# A Minibinder for an Alba-like Domain Protein

The target is the DNA/RNA-binding protein Alba-like domain-containing protein from Ditrysia, possibly one domain of it.

Target sequence: MENYSKGKNVEEEIERSKIPIKDLPENFLWMQVKGGSKMTNLLSHASGILEDKAATAVVWSGSGAAISKAISCAEILKKQFLIEHQVTKLAYKMVEEFWEPKVDGLETLVVKRQIPIIHILLSVDPLPDTNQIGYQSLTGKKFWQKEQSGAPKQNQSYKSKKPFKHKKT

Starting binder sequence, 83 residues: SDELERRVEERIETMSPEEAQTAINIAKGIELPKTKQEKRDAVLLLLGGGDEEDARVLLEDLLERGGFESEEEIERYLEEAKQ

Predicted structure:
């Protein structure tokens, strides 16, 4: 943008009711991932909610650069608790980009664009519709589960927080 | 790093909706990558999660399911993503 410098970006705030996942469990923990969020804090919080059984479903949401972090958080939590049901949906949200003039006589420009936002539901309890787009089961026969037959079940919850202790003299 | 986060954001913004959906599906394990670009995008998304060790765990899971040919291939894509 000649004669302009980039100002702030203003992202649309997404309401809980606008998460585009069908049959979303009523009592779910909503984890809204930001670019500056620390994964260990996010995972510790979500893990605590599942361990206490305060919720049996979690939605991980992230936009722009936070998409990667939301994916990683969801995969780690899913494997840690062996969560059976997952639904992934891609949506878009509005961003307003402000461009400030470098020269007199020009006005601030607002450019509207859409950025992708991901929503990942992890549900301990069965979902009414497992044929919806983006559904994946941990034990089902999807692309990830090519060699499932005969495999031992693992029902053990993962608790990977146990500190490593060294005895020193 | 800040630079890796900028690359992730820049790539995501230039993806078509179909490319973005495919990349997310692969990173989530719903699909396996079929092309070099799909592999690059998946590696970029997973690495951009901010913790390379966690990204590698997820990439190894993809390898076990046939999404990559070898650990050497994963290393090449990781190096490419980091420049």
């Amino acid at each position: 943008m000649e004669n302009y410098s980039k100002g702030k970006n203003v992202e649309e705030e997404i309401e809980r009711s606008k998460i585009p996942i069908k049959d979303l469990p009523e009592n779910f923990l909503w984890m809204q991932v930001k670019g500056g969020s620390k994964m260990t804090n996010l995972l510790s919080h979500a893990s605590g909610i599942l361990e206490d059984k305060a919720a049996t479903a979690v939605v991980w949401s992230g936009s722009g650069a936070a998409i990667s972090k939301a994916i990683s958080c969801a995969e780690i939590l899913k494997k840690q608790f062996l969560i059976e049901h997952q639904v992934t949906k891609l949506a878009y949200k509005m961003v307003e980009e402000f461009w400030e003039p470098k020269v007199d006589g020009l006005e601030t420009l607002v450019v509207k664009r859409q950025i992708p936002i991901i929503h990942i539901l992890l549900s301990v309890d069965p979902l009414p519709d497992t044929n919806q787009i983006g559904y994946q089961s941990l034990t089902g026969k999807k692309f990830w589960q090519k060699e499932q037959s005969g495999a031992p079940k693992q029902n053990q919850s993962y608790k990977s927080k146990k500190p490593f202790k060294h005895k020193k003299t | 790093s800040d630079e890796l986060e900028r690359r992730v954001e820049e790539r995501i913004e230039t993806m078509s909706p179909e490319e973005a959906q495919t990349a997310i599906n692969i990173a989530k394990g719903i699909e396996l990558p079929k092309t070099k670009q799909e592999k690059r995008d998946a590696v970029l998304l997973l690495l951009g999660g901010g913790d390379e060790e966690d990204a590698r765990v997820l990439l190894e899971d993809l390898l076990e399911r046939g999404g990559f040919e070898s650990e050497e291939e994963i290393e090449r894509y990781l190096e490419e993503a980091k420049q």

Structures and effects alike are computed, the effects from scores of the interface; none of it is measured by experiment.

## Helix 2 and the loop after it

Q: The first step makes the edit Gln21→Met in the binder's helix 2. What does trading a polar amide for a nonpolar thioether do?

A: It scores far below the starting design, which remains the parent sequence. Gln21 rests against the target's Leu90. With Met21 the modelled complex no longer settles into a placement that can be trusted, so the new contacts cannot be read. Leu90 is nonpolar and might be thought to welcome methionine, so simple polarity does not explain the drop.

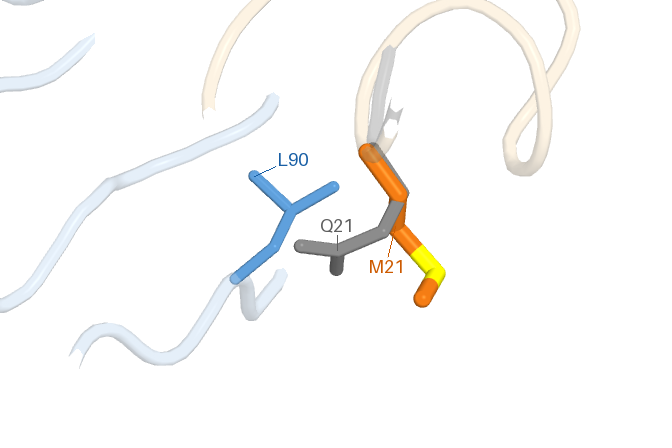
Gln21→Met, with the old side chain gray, the new one orange and the target's Leu90 blue; the variant is laid onto the earlier design's pose. The close-ups each come from a single predicted structure, whose polar contacts are dashed; only those that persist from model to model count as bonds in the text.

Q: Glu31 sits in the loop between helices 2 and 3. How does the charge reversal Glu31→Arg fare?

A: This edit is expected to hurt, scoring below the parent sequence, and it is dropped. Neither Glu31 nor Arg31 holds a lasting contact with the target, though the binder's placement shifts. The contacts offer no explanation.

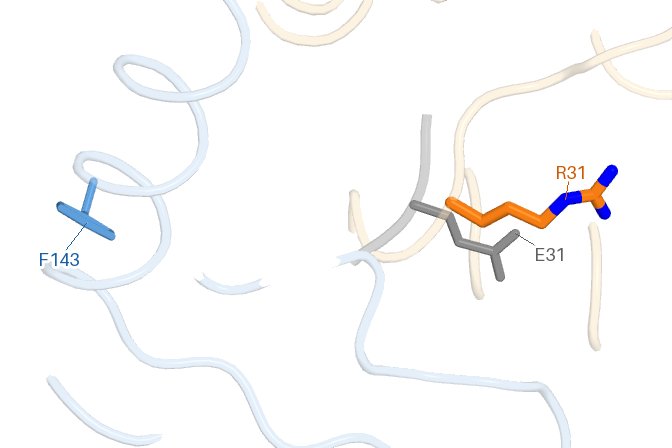
Glu31→Arg, drawn with the target's Phe143.

Q: Back in helix 2, the next edit is Lys28→Gln, which removes a positive charge but keeps a polar side chain. Does it help or hurt?

A: It is expected to help: the variant scores above the parent sequence and replaces it. Lys28 pairs with the target's Glu75 in a salt bridge, hydrogen-bonds to Gln86 and lies against Ile71 and Ile120. Gln28 gives all that up and instead hydrogen-bonds to and packs against Thr88. A neutral amide probably suits polar Thr88 well. The whole binder also shifts, however: Glu9 now meets Ala65, Glu13 meets Ile115 and Leu45 meets Ser68, while Leu58 leaves Glu75. The gain may owe as much to this resettling as to Gln28 itself.

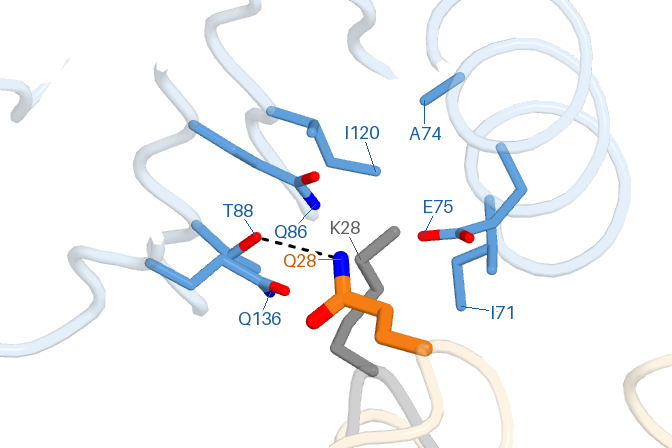
Lys28→Gln, with the target's Ile71, Ala74, Glu75, Gln86, Thr88, Ile120 and Gln136.

## Helix 3 and the start of helix 2

Q: Gly49, in helix 3, has no side chain. What follows from Gly49→Ser, which adds a small hydroxyl group?

A: The variant scores far below the parent sequence, so glycine stays. Gly49 only grazes the target's Met39, Ser68, Lys69 and Ser72, whereas Ser49 makes firmer contact with Ser68. On contacts alone that looks like a gain, so they do not account for the loss.

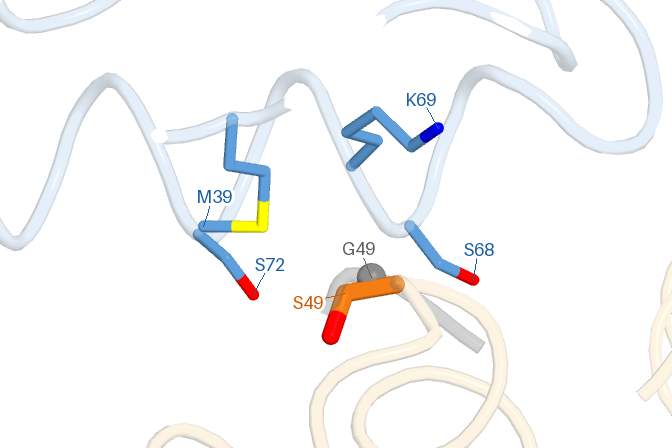
Gly49→Ser, with the target's Met39, Ser68, Lys69 and Ser72.

Q: Pro17 opens helix 2. What happens when its ring is cut back by Pro17→Ala?

A: The edit scores below the parent sequence and is not kept. Pro17 lies against the target's Tyr92; Ala17 leaves only glancing contact with Tyr92 and Leu90. The likely reason is size, since alanine offers less nonpolar surface to the aromatic ring.

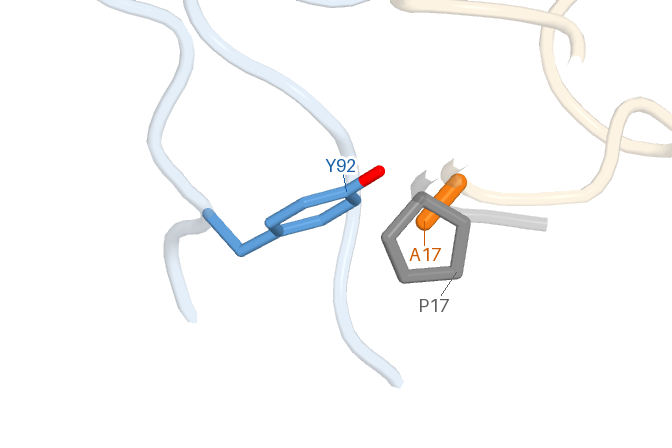
Pro17→Ala, with the target's Tyr92.

Q: Would a longer, polar side chain do better at the same place, in the edit Pro17→Gln?

A: No, it is expected to hurt badly, landing far below the parent sequence, and Pro17 remains. Gln17 still packs against the target's Tyr92 and even adds a hydrogen bond to it from its own backbone. Elsewhere, the binder's Glu5 loses its salt bridge with the target's Lys69. Perhaps a polar side chain is a poorer partner for Tyr92 than proline's nonpolar ring, but the contacts leave much unexplained.

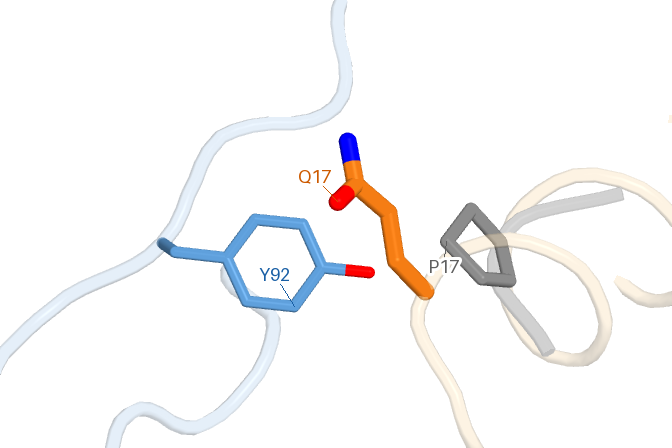
Pro17→Gln, with the target's Tyr92.

## Helix 1

Q: Glu5→Gln keeps nearly the same size in helix 1 but removes the negative charge. What is the effect?

A: A large loss: the variant scores far below the parent sequence, which keeps Glu5. Glu5 forms a salt bridge with the target's Lys69, and Gln5 has only a faint touch on Ala65 in its place. An uncharged amide cannot form that salt bridge, which may be part of the reason. The binder's placement shifts as well, so the two effects cannot be separated.

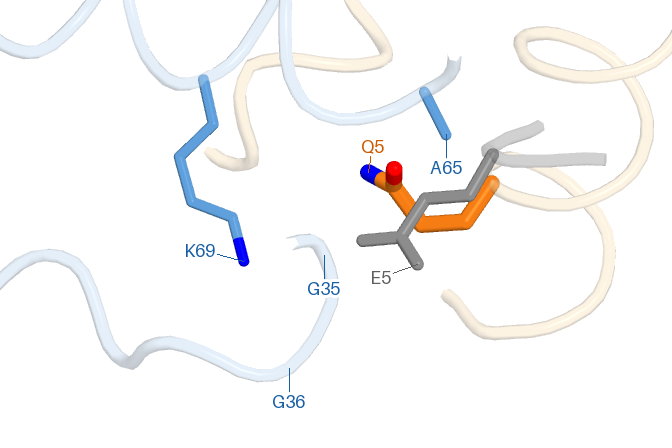
Glu5→Gln, with the target's Gly35, Gly36, Ala65 and Lys69.

Q: Further along helix 1, Ile12→Ser swaps a branched nonpolar side chain for a small polar one. How does it score?

A: Far below the parent sequence, so Ile12 is retained. Ile12 packs on the target's Ile67 and Pro116, both nonpolar. The model with Ser12 gives no dependable placement. A plausible reason is that serine is too small and polar to replace isoleucine's greasy contact.

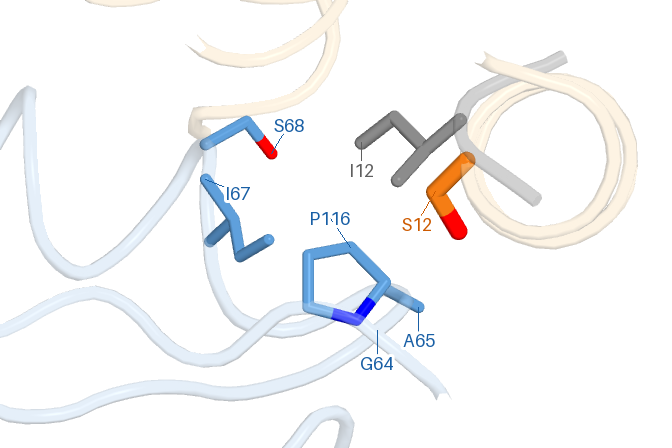
Ile12→Ser, with the target's Gly64, Ala65, Ile67, Ser68 and Pro116.

## Helix 3 and the neighbouring loop

Q: Gly49 returns, this time as Gly49→Tyr, a jump from no side chain to a large aromatic one. What does the change do?

A: It is expected to hurt strongly, scoring far below the parent sequence, and glycine stays again. Gly49's light contacts with the target's Met39, Ser68, Lys69 and Ser72 give way to a complex whose arrangement is too uncertain to interpret. Bulk this close to the target probably contributes, though serine's poor result shows that size cannot be the whole story here.

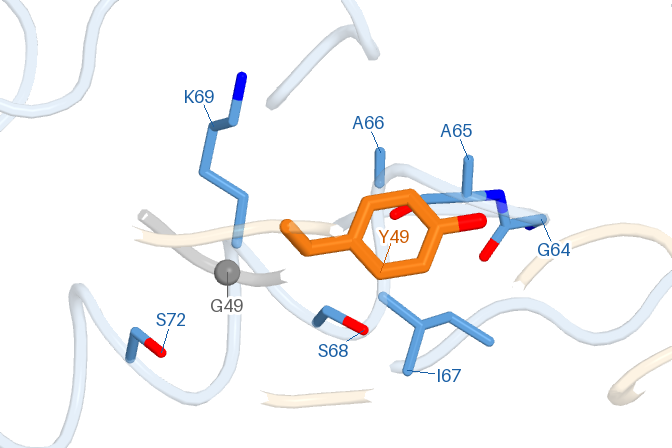
Gly49→Tyr, laid onto the earlier design's pose, with the target's Gly64, Ala65, Ala66, Ile67, Ser68, Lys69 and Ser72.

Q: Leu46→Val shortens a nonpolar side chain in helix 3. Does the score move?

A: Hardly; it comes out level with the parent sequence, and Leu46 stays. Leu46 brushes the target's Ser72 and Val46 has no lasting contact. With so little to lose, a level score is unsurprising.

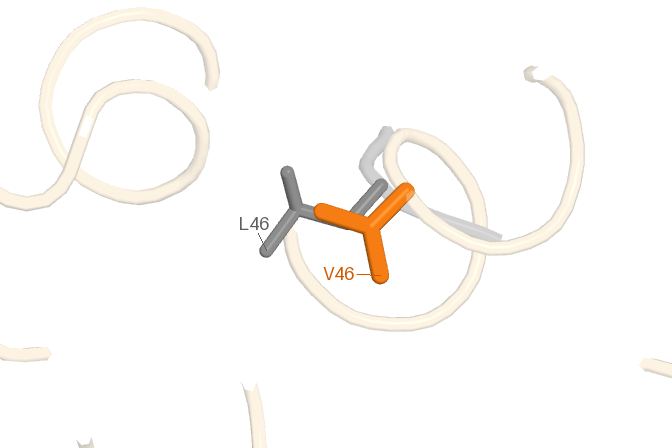
Leu46→Val, where no target residue is close enough to be drawn.

Q: In the loop after helix 2, Ile30→Gln puts a polar amide where a nonpolar side chain was. What is the result?

A: The variant scores above the parent sequence and takes its place, now carrying Lys28→Gln + Ile30→Gln. Both Ile30 and Gln30 pack on the target's Gln136, and Gln30 adds a hydrogen bond from its backbone to Trp144. A polar side chain is likely a better match for polar Gln136 than isoleucine is.

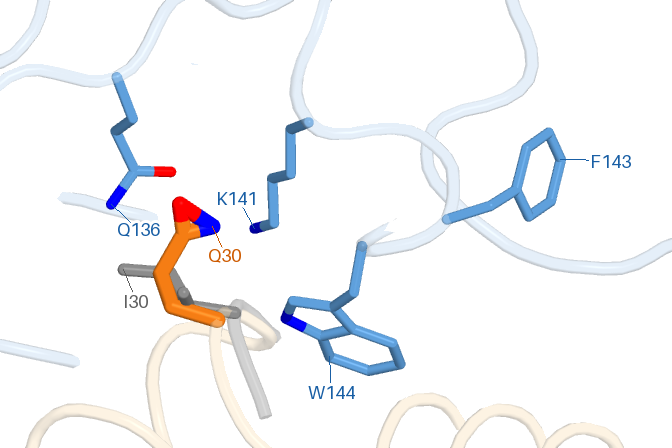
Ile30→Gln, with the target's Gln136, Lys141, Phe143 and Trp144.

## Helices 5, 3 and 2

Q: The binder's own Glu75 lies in helix 5. What does the charge reversal Glu75→Arg change?

A: Almost nothing in the score, which matches the parent sequence; the edit is not carried forward. Neither side chain holds a lasting contact with the target. The binder's Glu5 does lose its salt bridge with the target's Lys69, yet the score holds, which suggests that this bridge alone may not count for much.

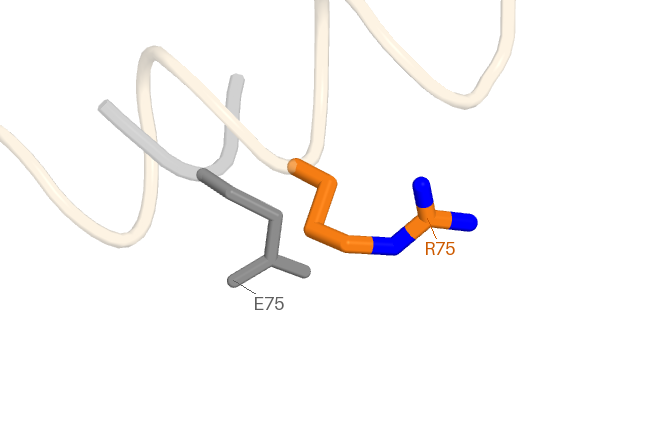
Glu75→Arg in the binder, where no target residue is close enough to be drawn.

Q: Leu45→Met exchanges one nonpolar side chain for a more flexible one in helix 3. Better, worse or neither?

A: Neither: the two score about the same, and Leu45 is kept. Leu45 packs on the target's Ser68 and Ile71, and its backbone hydrogen-bonds to Ser68. Met45 preserves all of this and also reaches Ile67. Both side chains are nonpolar and similar in size, which probably explains the even result.

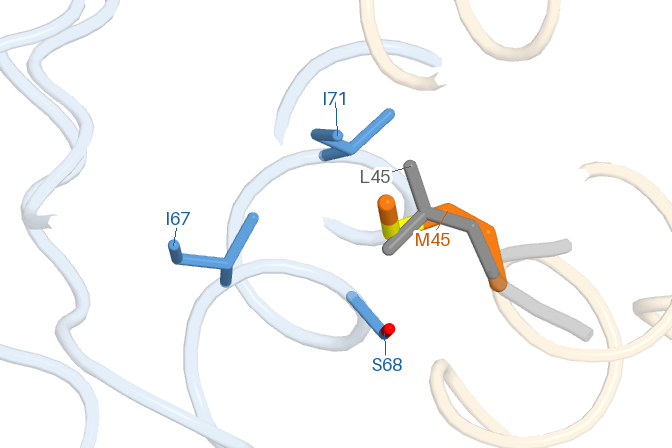
Leu45→Met, with the target's Ile67, Ser68 and Ile71.

Q: Gly49→Ala adds a single methyl group to the glycine in helix 3. How does this third edit at the position compare?

A: It scores on a par with the parent sequence, which still keeps Gly49. The faint contacts of glycine become closer packing on the target's Ser68 and Lys69, without a visible benefit. A small nonpolar group seems to be tolerated where serine and tyrosine are not.

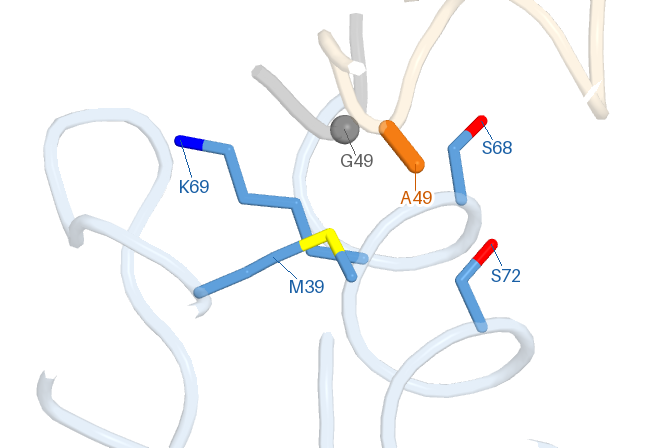
Gly49→Ala, with the target's Met39, Ser68, Lys69 and Ser72.

Q: Ile24 is in the middle of helix 2. What does the much larger aromatic side chain of Ile24→Trp do?

A: It scores far below the parent sequence, so Ile24 stays. Ile24 packs on the target's Ile71, Leu90 and Ile118; Trp24 keeps the last two but trades Ile71 for Ile67. Nearby, Ile12 loses Pro116 and Leu45 loses Ile71. Tryptophan is probably too large for this spot and disturbs its neighbours.

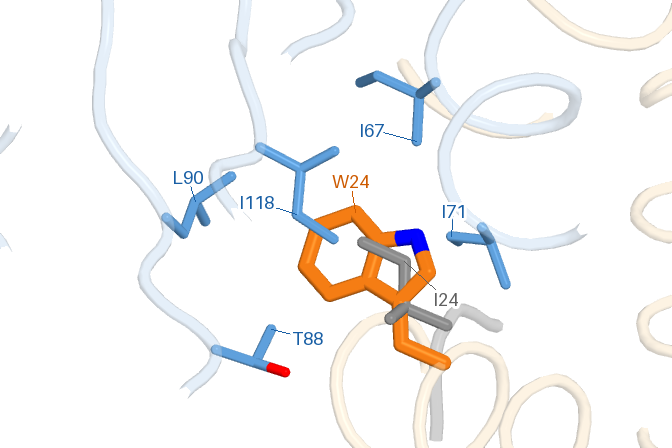
Ile24→Trp, with the target's Ile67, Ile71, Thr88, Leu90 and Ile118.

## Helix 4

Q: Asp54→Gln, in helix 4, lengthens the side chain and removes its negative charge. What does it do to the score?

A: The edit is expected to help: it scores above the parent sequence and is carried forward. Asp54 barely reaches the target's Ile76. Gln54 packs on Ser72 and Ile76, and its side chain hydrogen-bonds to the backbone of Ser72. Its extra length is a likely reason, although the binder's placement also shifts.

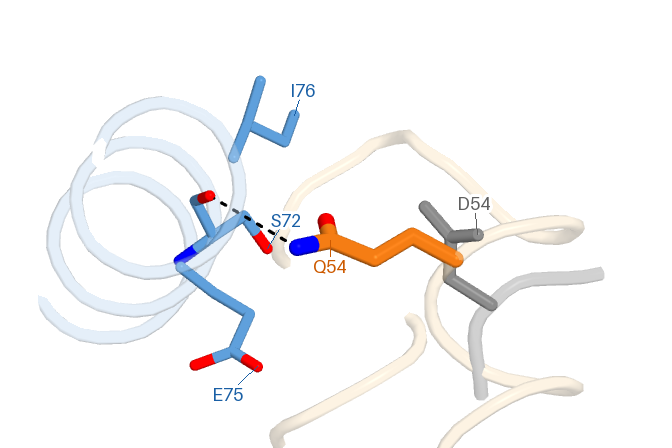
Asp54→Gln, with the target's Ser72, Glu75 and Ile76.

## The finished design

The best design overall carries Lys28→Gln + Ile30→Gln + Asp54→Gln, and together these edits score far above the starting sequence.

Final binder sequence: SDELERRVEERIETMSPEEAQTAINIAQGQELPKTKQEKRDAVLLLLGGGDEEQARVLLEDLLERGGFESEEEIERYLEEAKQ

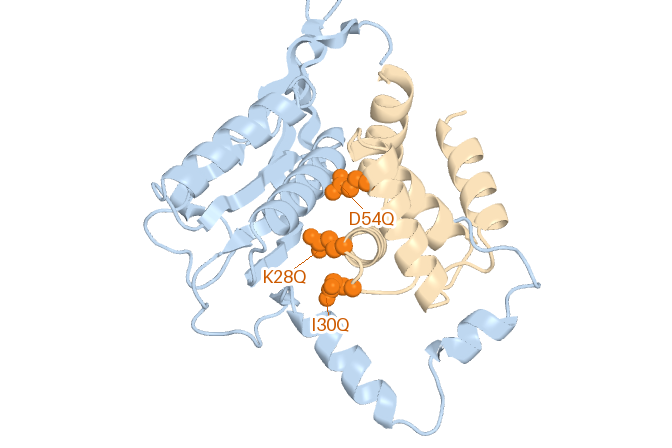
The whole final complex, with the target pale blue, the binder pale orange and the side chains that differ from the start shown as orange spheres.

## What this target wants from a binder

The predictions favor a nonpolar center. Ile12 meets the target's Gly64 and Pro116, Ile24 meets Ile71, Leu90 and Ile118, and Leu45 meets Ser68 and Ile71. Leucine and methionine serve equally at 45, but serine at 12 and tryptophan at 24 are best avoided. Proline is the best choice tried at 17, against Tyr92.

Around this center, neutral polar side chains do well: Gln28 beside Thr88, Gln30 beside Gln136 and Gln54 beside Ser72 and Ile76. Shifts in placement blur how much of the gain belongs to residues 28 and 54 themselves. Gln21, against Leu90, is also better kept than changed to methionine, for reasons the contacts leave open.

Position 49 calls for glycine or alanine, not serine or tyrosine. Among the charged residues, Glu13 faces Arg113 in a fitting but untested salt bridge. Glu5 should stay, though its bridge to Lys69 may not be the reason. Glu31 is better not turned into arginine, while edits at 46 and 75 make little difference.